User: The target is a bacterial DUF4242 domain-containing protein: MPRYIVERDFPGKLHLPTNDEGDRLCRKIVNTNAEEGVTWVHSYVSLDRTRTFCVYDAPSPEAIREVGQRNQLPVGSITEVSVLDPYFYLGTGHAGVETAAHSRLRTPWLPFSYVLA

The starting antibody Fv, numbered sequentially along each chain, is: VH: DVQLQESGPSLVKPSQTLSLTCSVTGDSVSRFAWSWIRKFPGNRLEYMGYVSQIAGPYYNPSLKSRISITRDTSKNQYYLDLNSVTTEDTATYYCANLSLQYWGQGTLVTVSA VL: DIVLTQSPATLSVTPGNSVSLSCRASQSVDENLHWYQQKSHESPRLLIKYASTLESGIPSRFRGRGRGTRFRLSINSVETEDFGMYFCQQSKRWPWTFGGGTKLEIK

Advisor: Every structure and binding outcome here comes from computation rather than measurement.

User: Light-chain Y50 rests against target R65. Is binding impaired by Y50F?

Advisor: No, it's predicted to be preserved. F50 keeps the R65 contact and also reaches target V75, which suggests the hydroxyl contributes little. With no clear gain, the starting design stays.

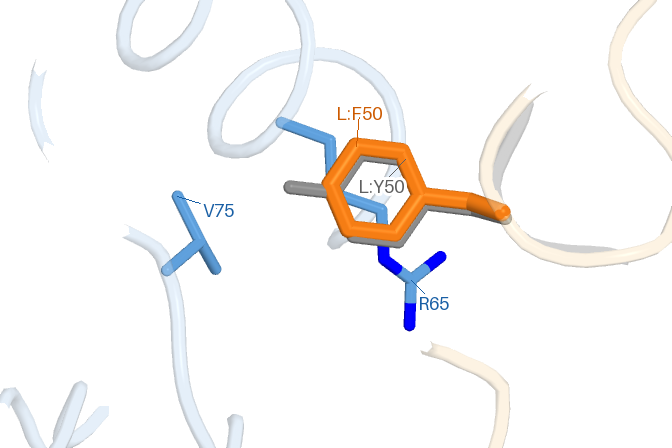
Light-chain Y50F beside target R65 and V75, with the old side chain gray, the new one orange and target residues blue. These views use one predicted model apiece and draw its polar contacts as dashes; the text counts only contacts that most of the models share.

User: Light-chain N32 hydrogen-bonds to the backbone of target V75. Can you tell me whether N32R improves or worsens binding?

Advisor: It worsens predicted binding. R32 lies against target G76, but the hydrogen bond is gone, and light-chain W94 and W96 lose their contacts with target P11 and P74. Arginine is probably too long for a spot where a short amide can reach the backbone, so N32 stays.

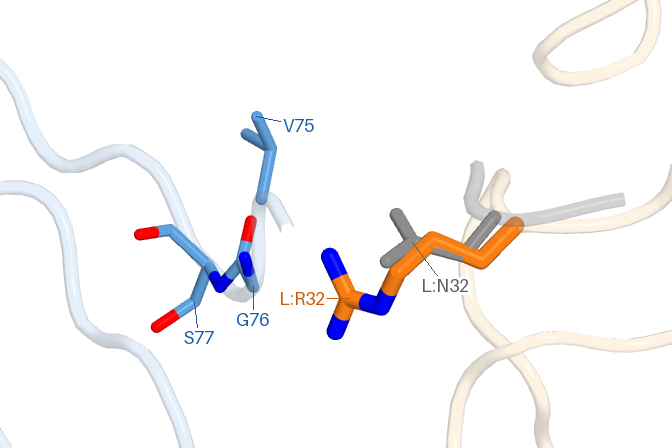
Light-chain N32R with target V75, G76 and S77.

User: Heavy-chain I54 nestles among target F10, L14, L25 and L73, and forms a backbone-to-backbone hydrogen bond with H15. Is the I54D variant going to bind the target worse?

Advisor: Yes, far worse in the prediction, which no longer settles on a reliable binding arrangement. The likely cause is that aspartate removes hydrophobic packing and puts a charge among oily side chains that cannot compensate for its lost water. The mutation is dropped.

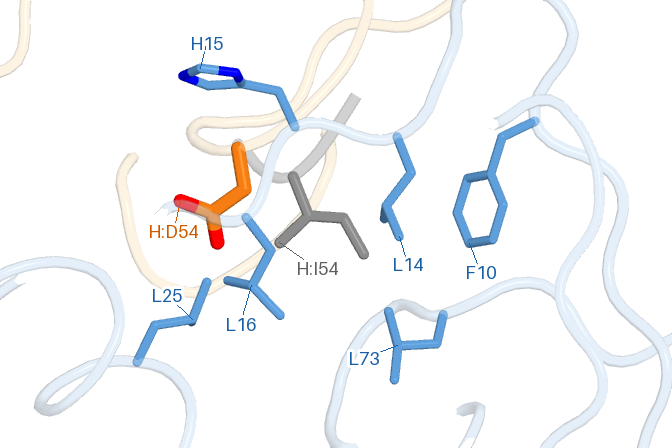
Heavy-chain I54D, laid onto the earlier design's pose, among target F10, L14, L25 and L73.

User: The next variant combines heavy-chain S99R with light-chain Y50Q. S99 only grazes target Q69 and Q72, while Y50 lies against R65. Pick the right word for its binding: stronger or weaker?

Advisor: Weaker, and by a large predicted margin. The modelled complex is too uncertain for new contacts to be read from it. Since both mutations arrive together, this variant alone cannot assign the blame, and neither is kept.

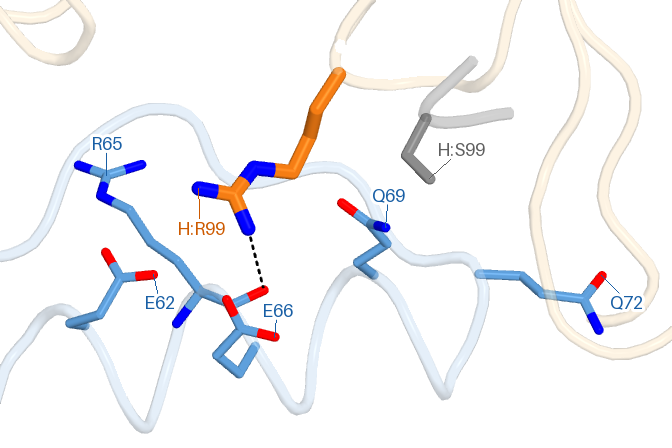
Heavy-chain S99R with target R65, E66, Q69 and Q72.

User: Heavy-chain F32 touches target I29, N71 and Q72. Is binding impaired by F32I?

Advisor: No, it's expected to hold about level. I32 keeps N71 and picks up target L25 in place of I29 and Q72. An aromatic ring seems unnecessary here, but the exchange offers no clear advantage, so the starting design remains the best design so far.

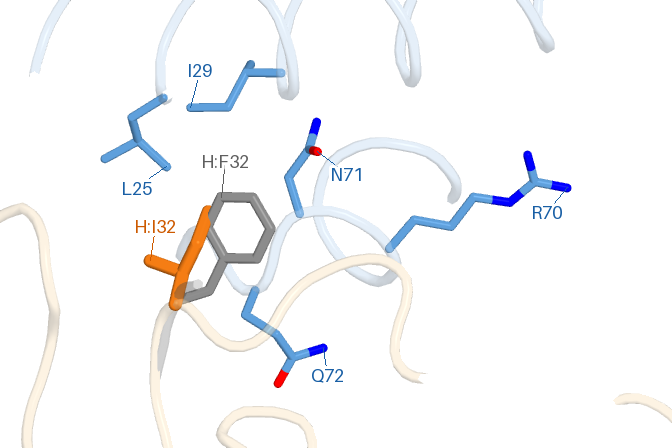
Heavy-chain F32I near target L25, I29, N71 and Q72.

User: Take heavy-chain S99R alone, replacing the serine that brushes target Q69 and Q72. Can you tell me whether it improves or worsens binding?

Advisor: It greatly worsens computed binding. R99 leans on Q69, but heavy-chain L98 loses target P74, and light-chain N32 loses its hydrogen bond to target V75. A long, charged side chain probably pushes its neighbors out of place, so sparse contact need not mean spare room. S99R is rejected, and it could explain the earlier double variant's decline without any help from Y50Q.

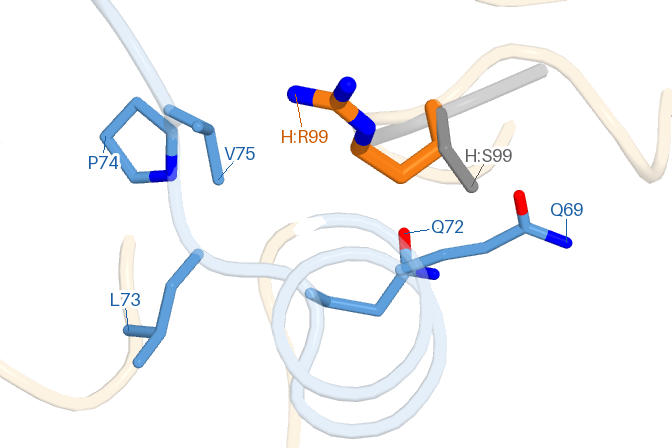
Heavy-chain S99R with target Q69, Q72, P74 and V75.

User: Now pair heavy-chain F32M with light-chain K92L. F32 contacts target I29, N71 and Q72, and K92 hardly reaches target S77. Is this variant going to bind the target worse?

Advisor: No, it's predicted to bind better, and it becomes the best design so far. M32 sits against Q72, and L92 against target G76. Light-chain D30 also gains a hydrogen bond to S77, and light-chain R93 a salt bridge with target D9. Leucine may help seat the light-chain loops, or flexible methionine may fit better than a rigid ring, but their contributions cannot be separated.

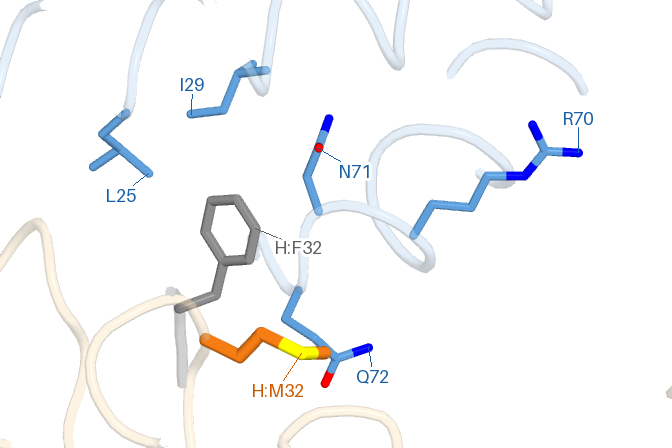
Heavy-chain F32M near target I29, N71 and Q72.

User: In that design, heavy-chain I54 touches target F10, L14, L16 and L73, and its backbone bonds to H15. Pick the right word for the I54L variant's binding: stronger or weaker?

Advisor: Neither; it's modelled as about equal. L54 retains the backbone bond and L73, and contacts target L25 instead of F10, L14 and L16. Taken with the aspartate result, this suggests that hydrophobic character matters more than exact branching. I54 stays.

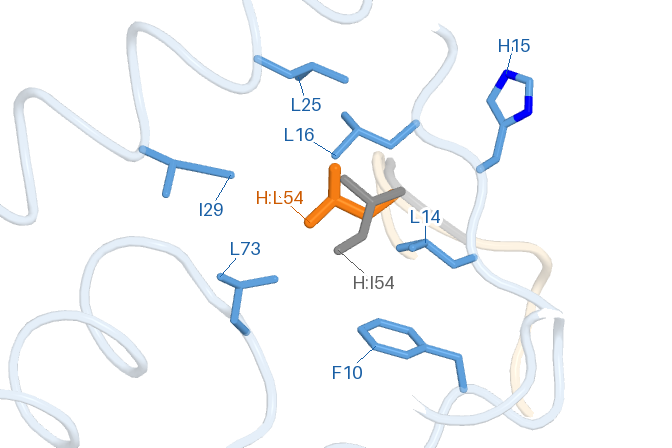
Heavy-chain I54L among target F10, L14, L16, L25 and L73.

User: Heavy-chain R31 has no consistent target contact in the best design so far. Is binding impaired by R31K?

Advisor: No, the prediction has it preserved. K31 sits near the similarly charged target K28, as arginine does in the starting design, and heavy-chain Q101 loses a hydrogen bond to target Q69. Exchanging one positive residue for another probably leaves the electrostatics much the same. The mutation isn't adopted.

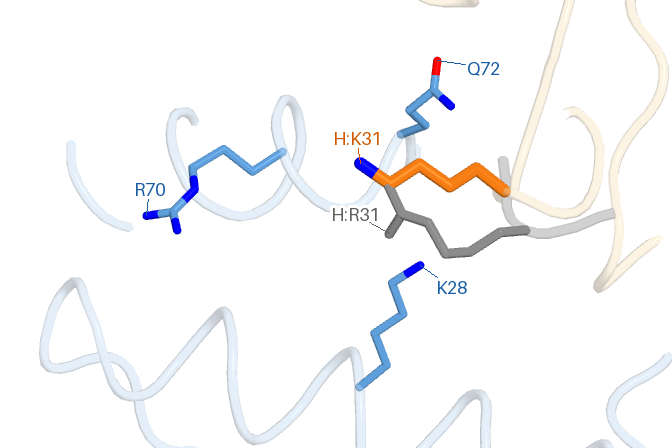
Heavy-chain R31K near target K28.

User: Heavy-chain M32 rests on target Q72, which heavy-chain A33 only skims. Can you tell me whether M32H together with A33T improves or worsens binding?

Advisor: The pair is predicted to worsen it. Both new residues contact Q72, and T33 hydrogen-bonds to its backbone, but light-chain R93 loses its salt bridge with target D9. The added polarity or bulk may shift how the antibody sits, though either mutation could be responsible. An extra hydrogen bond doesn't guarantee a gain, and both are discarded.

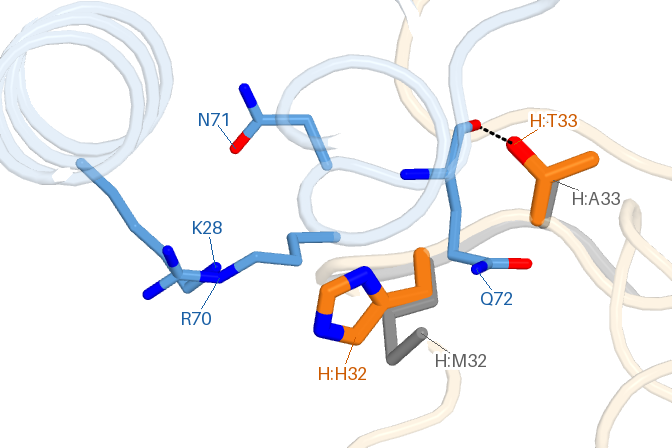
Heavy-chain M32H and A33T near target N71 and Q72.

User: Heavy-chain A55 lies against target F10. Is the A55T variant going to bind the target worse?

Advisor: Yes, worse, according to the prediction. T55 keeps F10 and adds target L14, so the contacts don't explain the decline. Perhaps a branched, polar side chain fits poorly against these hydrophobic residues. Alanine stays.

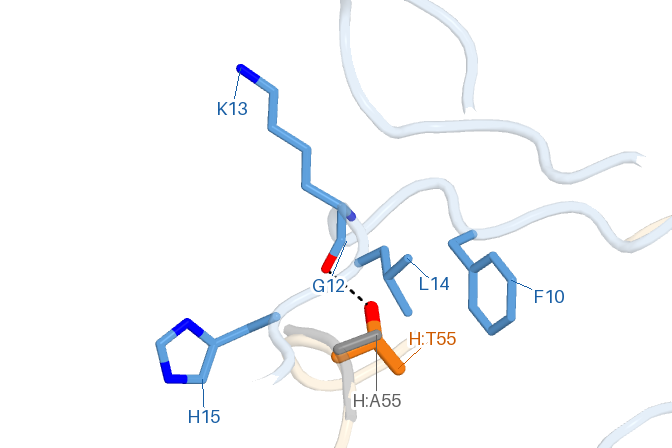
Heavy-chain A55T beside target F10 and L14.

User: The backbone of heavy-chain G56 hydrogen-bonds with the backbones of target G12 and K13. Pick the right word for the G56K variant's binding: stronger or weaker?

Advisor: Weaker, as modelled. K56 still bonds to the G12 backbone and touches target H15, but the K13 bond disappears. Heavy-chain I54 loses target F10, L14 and its backbone bond to H15, resting instead against H15 and E21. Heavy-chain Q53 gains a bond to the backbone of target N71, evidently too little to compensate. Glycine probably lets the two loops approach closely enough to pair, and it is retained.

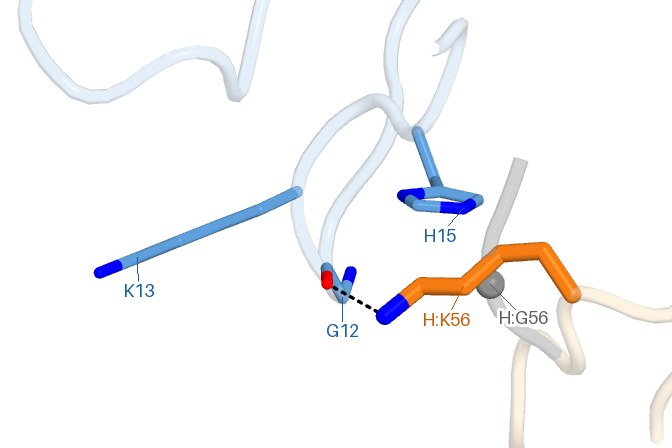
Heavy-chain G56K with target G12, K13 and H15, the old binder laid onto the new pose.

User: Light-chain L92 sits against target G76. Is binding impaired by L92I?

Advisor: No, it's computed to be about the same. I92 also covers G76, although heavy-chain Q101 loses its hydrogen bond to target Q69. Either aliphatic shape seems able to lie on the exposed backbone of this glycine. Leucine remains.

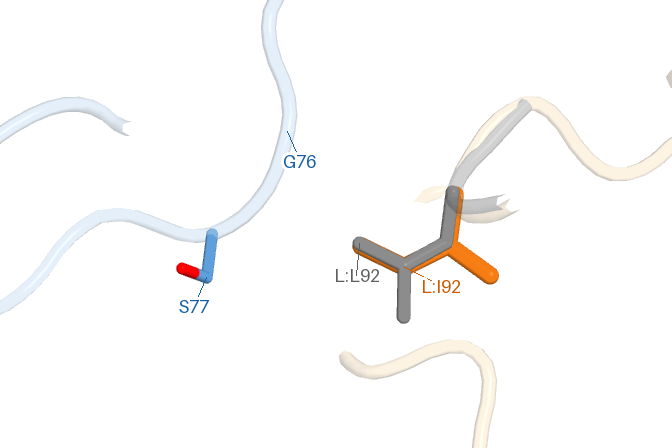
Light-chain L92I beside target G76 and S77.

User: Back to heavy-chain R31, which lacks a steady partner on the target. Can you tell me whether R31Q improves or worsens binding?

Advisor: It improves predicted binding, making this the best design so far. Q31 touches target L25, and heavy-chain Q53 gains a hydrogen bond to the backbone of target N71. Removing a positive charge near target K28 plausibly eases repulsion, which would also explain why lysine brings no benefit.

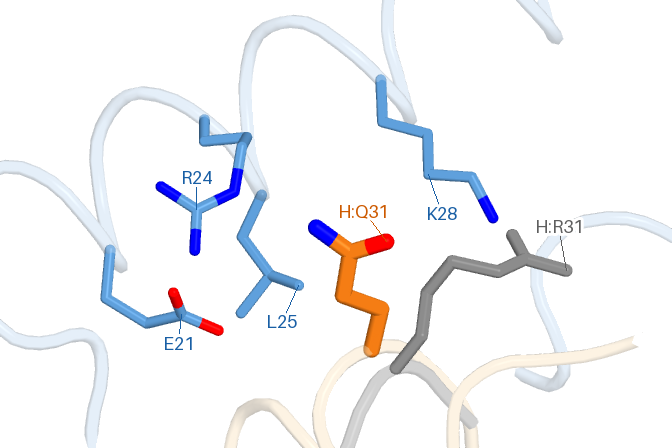
Heavy-chain R31Q near target L25 and K28.

User: Heavy-chain L98 lies along target Q72, L73 and P74, with a hydrogen bond from its backbone to Q72. Is the L98F variant going to bind the target worse?

Advisor: No, it's expected to bind better, and F98 joins the best design so far. It keeps the same partners and the backbone bond, while light-chain W96 loses P74 and heavy-chain Q101 loses its hydrogen bond to target Q69. Those changes don't account for the gain, but the broad ring may cover this stretch more fully, and aromatic rings often pack well against proline.

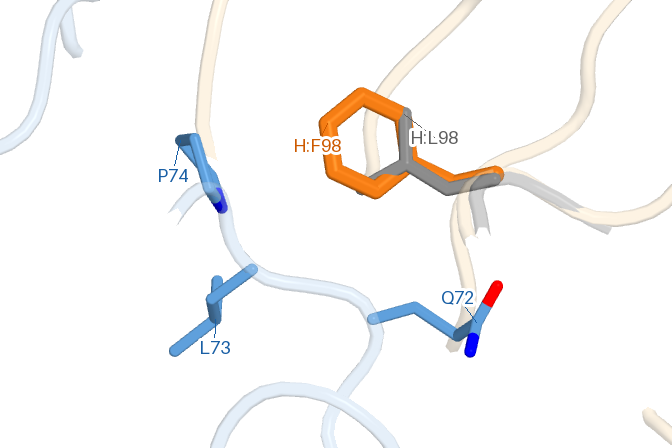
Heavy-chain L98F against target Q72, L73 and P74.

User: Light-chain Y50 still rests on target R65. Pick the right word for the Y50D variant's binding: stronger or weaker?

Advisor: Neither; the prediction is about equal. D50 stays against R65 and forms a salt bridge with it, and light-chain N32 gains a hydrogen bond to R65 too. These may only offset the loss of the ring and the cost of stripping water from a charge. Y50 stays.

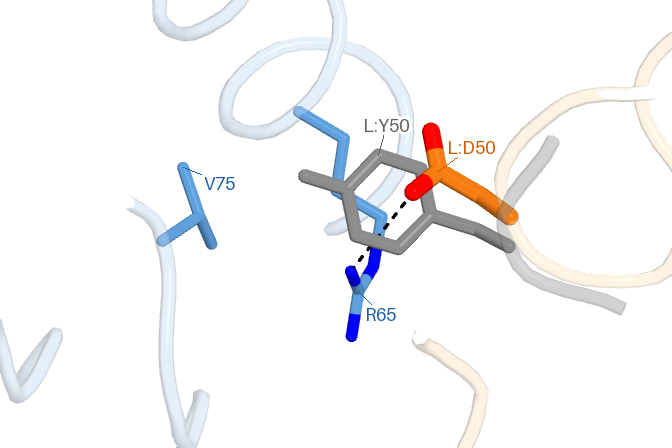
Light-chain Y50D with target R65 and V75.

User: Which design is best overall?

Advisor: The one with heavy-chain R31Q, F32M and L98F plus light-chain K92L. It is predicted to bind far better than the start, with a confidently modelled interface: VH: DVQLQESGPSLVKPSQTLSLTCSVTGDSVSQMAWSWIRKFPGNRLEYMGYVSQIAGPYYNPSLKSRISITRDTSKNQYYLDLNSVTTEDTATYYCANFSLQYWGQGTLVTVSA VL: DIVLTQSPATLSVTPGNSVSLSCRASQSVDENLHWYQQKSHESPRLLIKYASTLESGIPSRFRGRGRGTRFRLSINSVETEDFGMYFCQQSLRWPWTFGGGTKLEIK

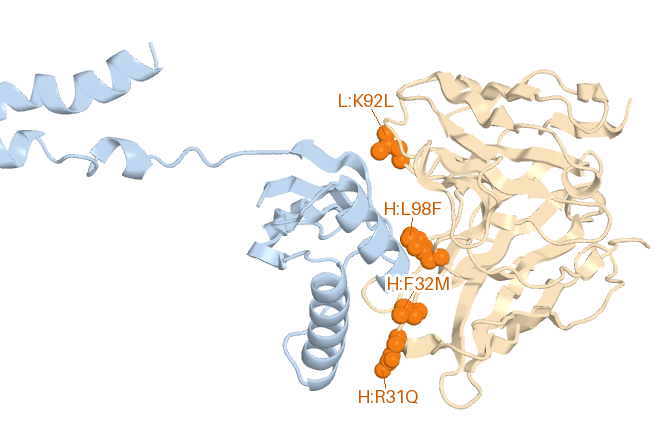
The whole final complex, with the target pale blue, the binder pale orange and side chains that differ from the start as orange spheres.

User: What does this target want from a binder?

Advisor: The predictions favor a close fit to two target loops. At the loop from F10 to L16, heavy-chain 54 should be hydrophobic, either isoleucine or leucine, followed by small A55 and G56, with backbone hydrogen bonds to target G12, K13 and H15.

Along target Q72 to G76, they favor phenylalanine over leucine at heavy-chain 98, flanked by N97 and a small S99, both of which hydrogen-bond to Q72 in the final model. Light-chain N32 supplies a short amide for the target V75 backbone, and leucine or isoleucine at light-chain 92 covers G76.

Toward the edges, neutral glutamine is preferred at heavy-chain 31, and heavy-chain 32 accepts several hydrophobic side chains. Light-chain E31 and K49 pair with target R65 and E66, though neither is varied here, while light-chain 50 tolerates tyrosine, phenylalanine or aspartate.

The predictions argue against aspartate at heavy-chain 54, threonine at 55, the M32H and A33T pair, and long positive side chains at heavy-chain 56, heavy-chain 99 or light-chain 32, where a new contact comes at the cost of established ones.